# Mutations in a nanobody designed against a Lactococcus DUF3850 protein

The starting design is a 113-residue nanobody (VHH) that sits against a DUF3850 domain-containing protein from Lactococcus, mainly through CDR2. Numbering runs sequentially along each chain, not by an antibody scheme.

Target sequence: MKTHELKLDTKYFDDVKSGKKDFEIRKNDRDFEVGDILELKKYKSYKNGKKPHYVMTDSDSVLKTYNSDRADTIKVKVKSIIKAESWNMDKNFTDPLIFEGKMIFKYGISGVSKVLKDYFGSEYVPDGYVVMKIEVVPVEGNE

Starting nanobody: QVQLQESGGGLVQPGGSLRLSCAASGTTFSKHLVGWYRQAPGKERELVASIMVIGMTDYAESVEGRFTISRDNVKNTLYLQMNSLKPEDTAMYYCRDLTTGSWGQGTQVTVSS

The binder's Met52, Val53 and Ile54 lie along a target helix bearing Asp118, Tyr119 and Phe120, while its Met56 reaches the target's Lys7 and Ser45. From either side, Leu33 in CDR1 and Thr99 in CDR3 meet the target's Phe120. Framework Leu47 rests against the target's Lys27.

All structures and binding changes described here come from computational modelling, not measurement. Each variant is made from the best design so far, called the template, and compared with it.

## Phe29 to Leu and Leu98 to Phe

The binder's Phe29, in CDR1, makes no steady target contact, and its Leu98, in CDR3, only grazes the target's Pro126. With both mutated, computed binding goes down. No reliable pose emerges, and the two effects cannot be separated.

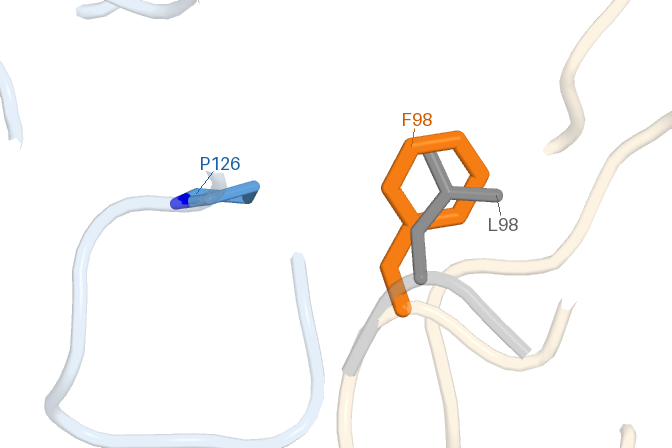
Leu98 to Phe near the target's Pro126, with the old side chain gray, the new one orange and target residues blue. Dashes in these pictures mark polar contacts in a single prediction; the discussion ignores those that don't recur across predictions.

## Leu98 to Tyr

Tyrosine alone replaces the leucine at the edge of the target's Pro126. This variant is a poorer predicted binder. Its placement is uncertain, but an aromatic ring may be too bulky here.

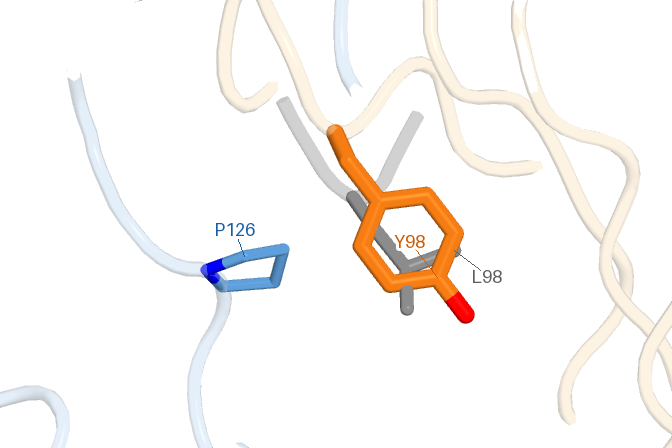
Leu98 to Tyr beside the target's Pro126.

## Leu98 to Gly

Glycine removes the side chain that brushed the target's Pro126. The mutation is expected to reduce affinity, and the model settles on no clear pose. Lost nonpolar surface or a more flexible CDR3 could be responsible.

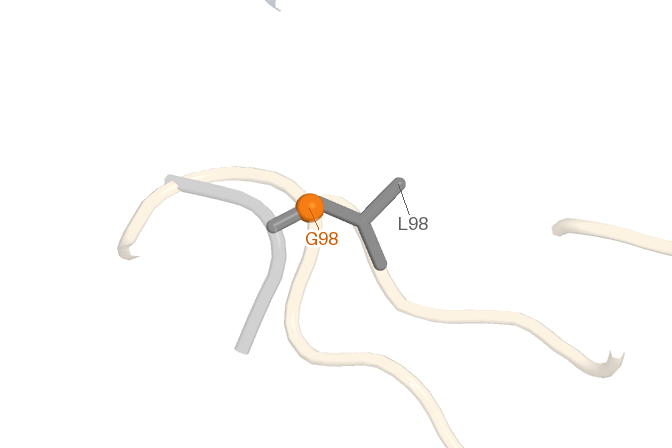
Leu98 to Gly, with no target residue near enough to draw.

## Val53 to Ile

The binder's Val53 lies against the target's Tyr119 and Phe120 and shares a backbone hydrogen bond with Tyr119. Isoleucine comes out far behind in the prediction, without a dependable pose. Even one extra methylene may push the paired backbones apart.

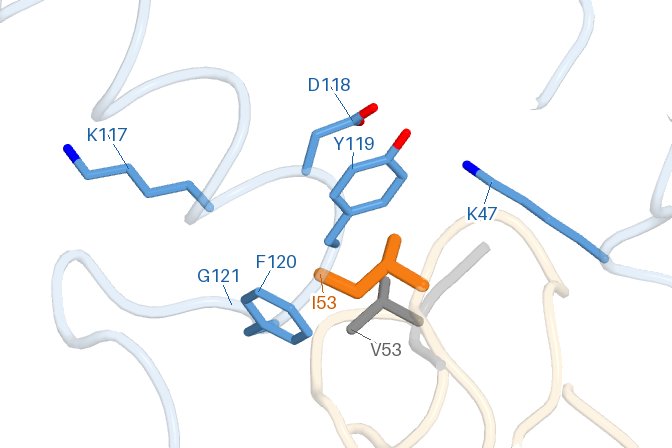
Val53 to Ile among target residues including Asp118, Tyr119 and Phe120.

## Leu98 to Phe and Thr99 to Lys

The binder's Leu98 skirts the target's Pro126, while Thr99 hydrogen-bonds to the backbone of the target's Phe120. Mutating both sends computed binding sharply down. The complex is not confidently placed, and either larger side chain could be the cause.

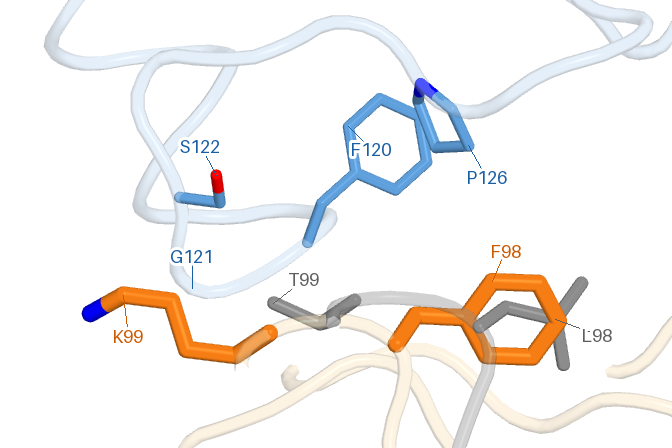
Leu98 to Phe and Thr99 to Lys by the target's Phe120, Gly121, Ser122 and Pro126.

## Asp58 to Lys

Asp58, in the binder's CDR2, sits near the like-charged Asp29 of the target. Reversing its charge gives a much poorer predicted binder, with no trustworthy pose. Simple charge matching suggests the opposite, but the target's nearby Lys27 and Arg30 might repel a lysine.

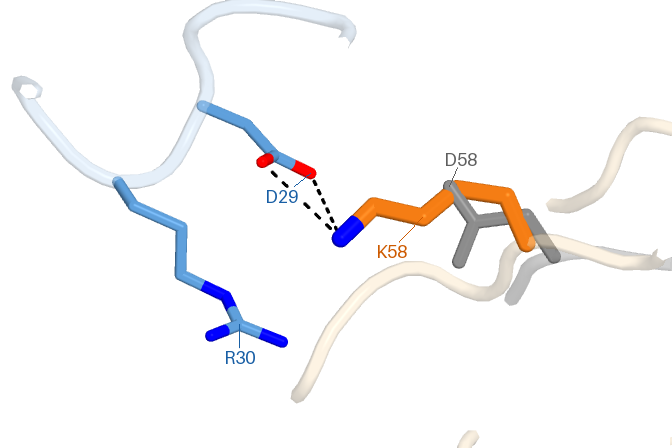
Asp58 to Lys near the target's Asp29 and Arg30.

## Leu98 to Tyr and Thr99 to Tyr

Tyrosines replace both the leucine near the target's Pro126 and the threonine bonded to its Phe120 backbone. The pair comes out behind in the prediction, with the pose unresolved. Tyr98 is already unfavorable alone, so this says little about Tyr99.

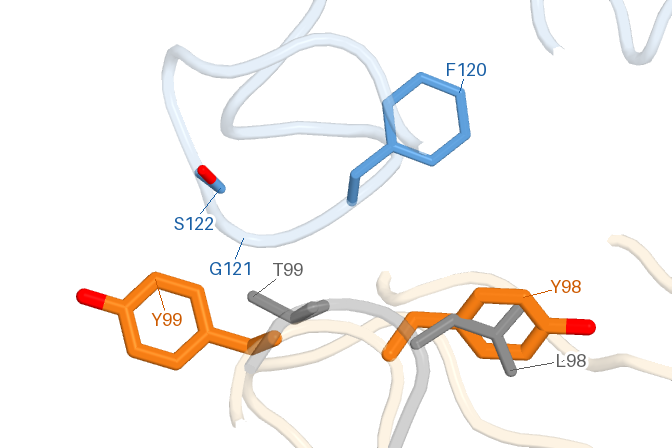
Leu98 to Tyr and Thr99 to Tyr next to the target's Phe120, Gly121 and Ser122.

## Leu98 to Ile

The leucine that skims the target's Pro126 becomes its isomer. This mutation is expected to enhance affinity, and the variant becomes the template. Ile98 makes fuller contact with the proline ring. Branching closer to the backbone probably puts nonpolar surface within reach without the bulk of an aromatic group.

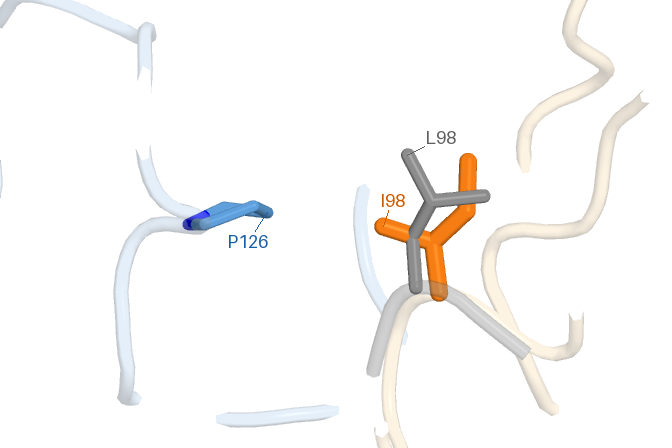
Leu98 to Ile beside the target's Pro126.

## Thr99 to Gln

The binder's Thr99, hydrogen-bonded to the target's Phe120 backbone, gives way to a longer polar residue. Computed binding falls steeply, and no convincing pose remains. Glutamine can form hydrogen bonds, but may overshoot this partner.

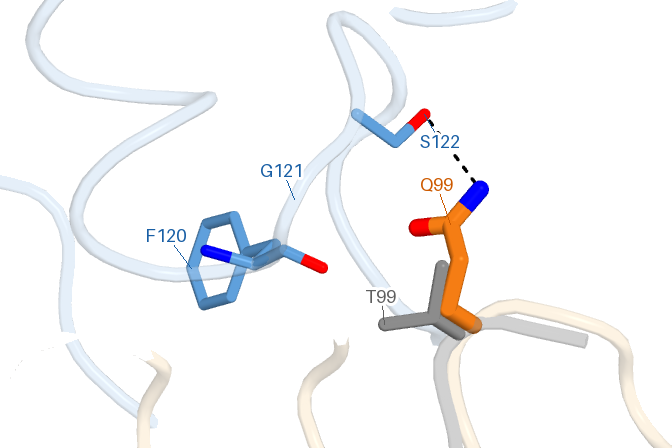
Thr99 to Gln by the target's Phe120, Gly121 and Ser122.

## Ile54 to Ser

The binder's Ile54 contacts the target's Asp9, Asp118 and Tyr119, with a backbone hydrogen bond to Asp118. The serine variant is a poorer predicted binder. Ser54 only brushes the target's Asp9, Asp118 and Ser45 to Lys47 loop, although the binder's Leu33 picks up contact with the target's Pro126. A small polar side chain apparently leaves this space underfilled.

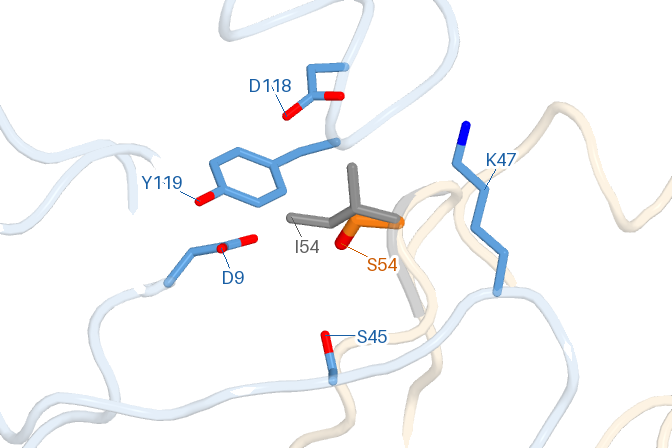
Ile54 to Ser amid the target's Asp9, Ser45, Lys47, Asp118 and Tyr119.

## Leu33 to Phe

In the template, Leu33 touches the target's Phe120 and Tyr129 and makes a backbone hydrogen bond with Phe120. With phenylalanine, computed binding goes up, and the mutation is carried forward. The ring spans the target's Phe120, Pro126 and Tyr129, and the binder's Asp58 gains a salt bridge to the target's Lys27. Better coverage of this ring-rich patch seems to outweigh the hydrogen bond, which is no longer seen.

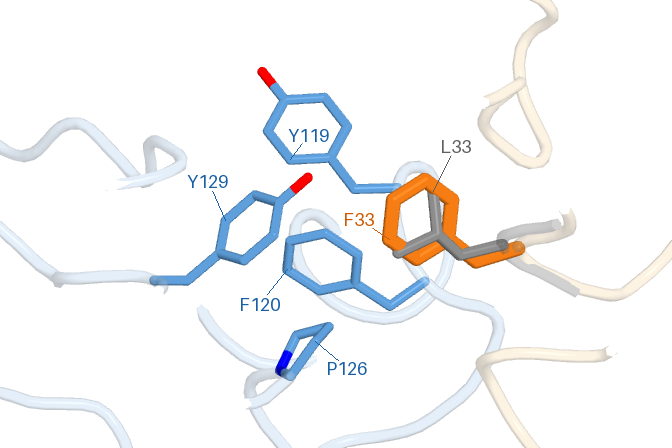
Leu33 to Phe with the target's Tyr119, Phe120, Pro126 and Tyr129.

## Gly55 to Asn and Thr99 to Lys

Gly55, in the binder's CDR2, lightly contacts the target's Ser45 and Tyr46, and Thr99 bonds to the target's Phe120 backbone. Together the mutations are expected to reduce affinity greatly. The model finds no reliable placement. Lys99 also appears in an earlier unfavorable pair, but neither variant isolates it.

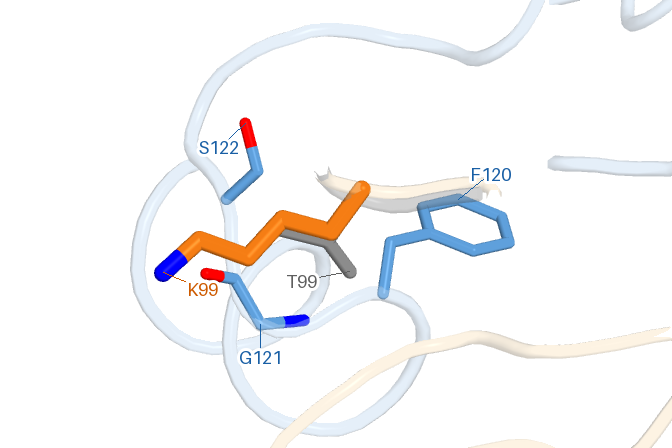
Thr99 to Lys near the target's Phe120, Gly121 and Ser122.

## Phe33 to His and Ile54 to Val

The binder's Phe33 covers the target's Phe120, Pro126 and Tyr129, while Ile54 meets the target's Asp9, Asp118 and Tyr119. This variant comes out far behind in the prediction. His33 keeps the same partners, but Val54 loses Asp9 and the backbone bond to Asp118. The binder's Asp58 moves away from the target's Lys27 and Asp29 to hydrogen-bond with Tyr129, and its Val53 gains contact with Phe120. A more polar ring, a shorter side chain and the lost salt bridge could each contribute.

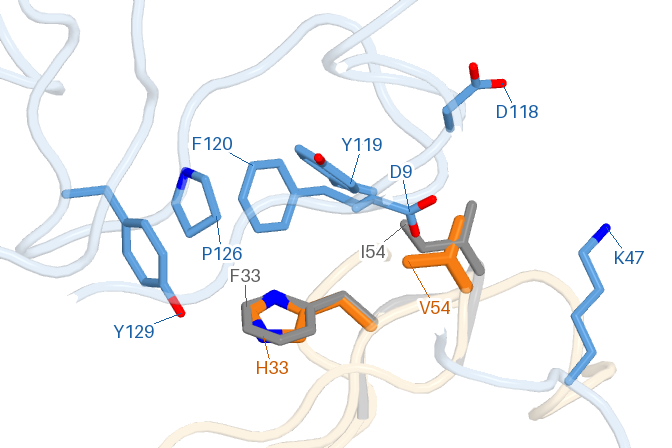
Phe33 to His and Ile54 to Val with target residues including Asp9, Asp118, Tyr119, Phe120, Pro126 and Tyr129.

## Met52 to Thr and Thr57 to Pro

In the binder's CDR2, Met52 lies against the target's Tyr119 and Phe120, whereas Thr57 has no steady partner. The double mutant is a better predicted binder and becomes the template. Thr52 retains Tyr119, and Pro57 meets the target's Pro52. The binder's Val53 gains contact with the target's Phe120, its Met56 reaches Tyr43, and Ile54 trades its backbone bond with Asp118 for one to Ser45. CDR2 appears to reseat, perhaps stiffened by proline, though neither mutation can be credited alone.

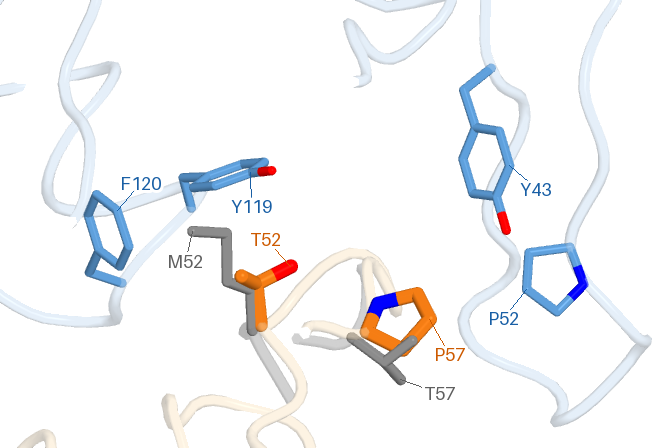
Met52 to Thr and Thr57 to Pro with the target's Tyr43, Pro52, Tyr119 and Phe120.

## Thr99 to Gln in the updated template

The binder's Thr99 now touches the target's Gly121 as well as bonding to the Phe120 backbone. Glutamine again gives a far poorer predicted binder. Here a pose is available: Gln99 bonds to the Gly121 backbone instead and contacts Gly121 and Ser122, while the binder's Val53 loses the target's Asp118. The shift supports the idea that glutamine is too long for the original bond.

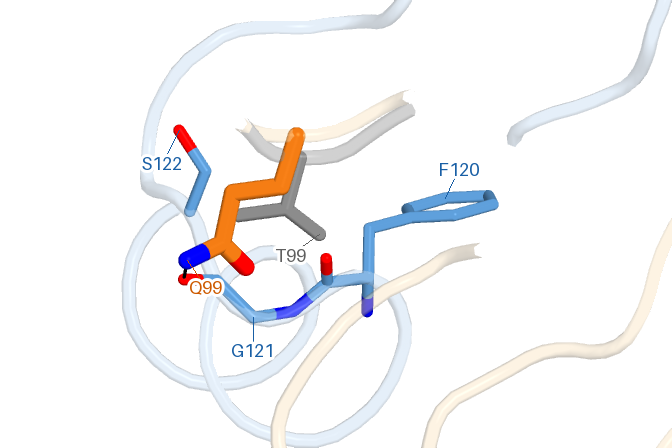
Thr99 to Gln alongside the target's Phe120, Gly121 and Ser122.

## Met56 to His and Thr99 to Asp

The binder's Met56 nestles among the target's Lys7, Asp9, Tyr43 and Tyr119, and Thr99 engages the target's Phe120 and Gly121. Computed binding drops heavily for this pair, and the pose is uncertain. Histidine lacks methionine's flexibility and aspartate cannot normally donate a hydrogen bond, so either could be responsible.

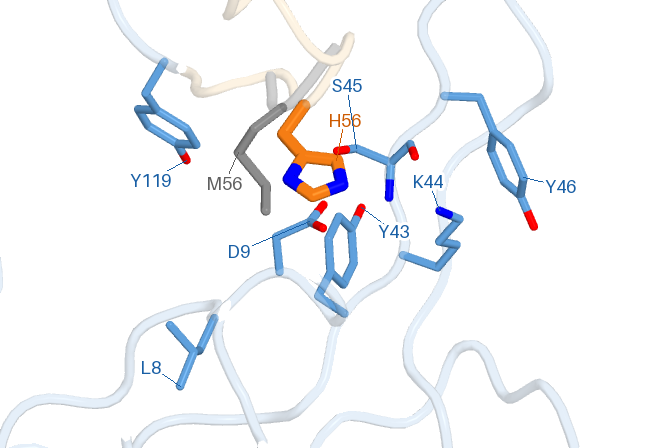
Met56 to His, laid onto the template's pose, near target residues including Asp9, Tyr43, Ser45 and Tyr119.

## Ile54 to Thr

The binder's Ile54 contacts the target's Asp9 and Tyr119 and makes a backbone hydrogen bond with Ser45. Threonine is expected to reduce affinity substantially. It keeps the Ser45 bond and Tyr119 contact but loses Asp9, while the binder's Val53 loses the target's Asp118 and its Met56 loses Tyr119. As with serine and valine, reduced nonpolar bulk may loosen the fit of CDR2.

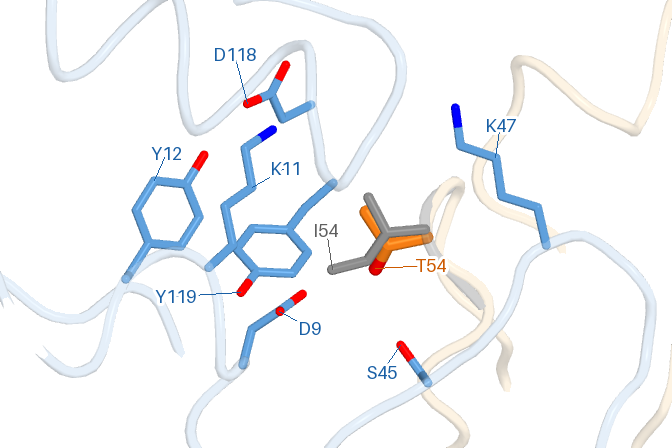
Ile54 to Thr among target residues including Asp9, Ser45, Asp118 and Tyr119.

## The final design

The best design carries Leu33 to Phe, Met52 to Thr, Thr57 to Pro and Leu98 to Ile. It is a far better predicted binder than the starting nanobody, with a confidently modelled interface.

Final sequence: QVQLQESGGGLVQPGGSLRLSCAASGTTFSKHFVGWYRQAPGKERELVASITVIGMPDYAESVEGRFTISRDNVKNTLYLQMNSLKPEDTAMYYCRDITTGSWGQGTQVTVSS

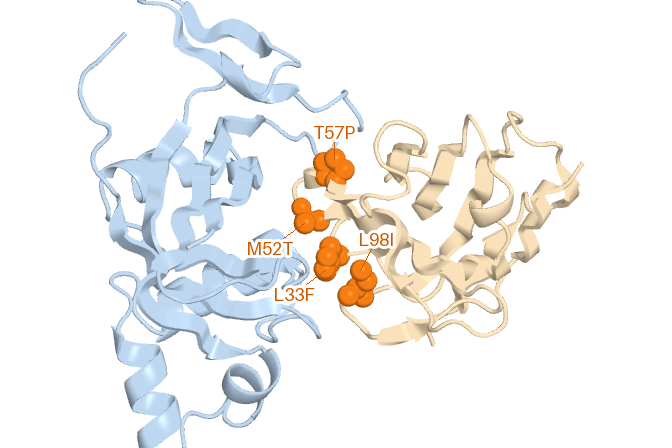
The final complex, with the target pale blue, the binder pale orange and side chains that differ from the start as orange spheres.

## What the predictions favor

The interface centers on the target's Tyr119 and Phe120. Around them, the predictions favor valine at binder position 53, a full-sized nonpolar isoleucine at 54 and a short hydrogen-bonding threonine at 99. Phenylalanine at 33 suits the target's Phe120, Pro126 and Tyr129 patch. Thr52 and Pro57 are favored as a pair, with Met56 reaching toward the target's Tyr43, and Asp58 pairs with the target's Lys27 despite the nearby Asp29. Isoleucine is preferred at 98, although it is not among the final model's main contacts.

The predictions argue against enlarging binder residue 53, putting small polar residues at 54, lengthening 99, placing lysine at 58, or using glycine or tyrosine at 98.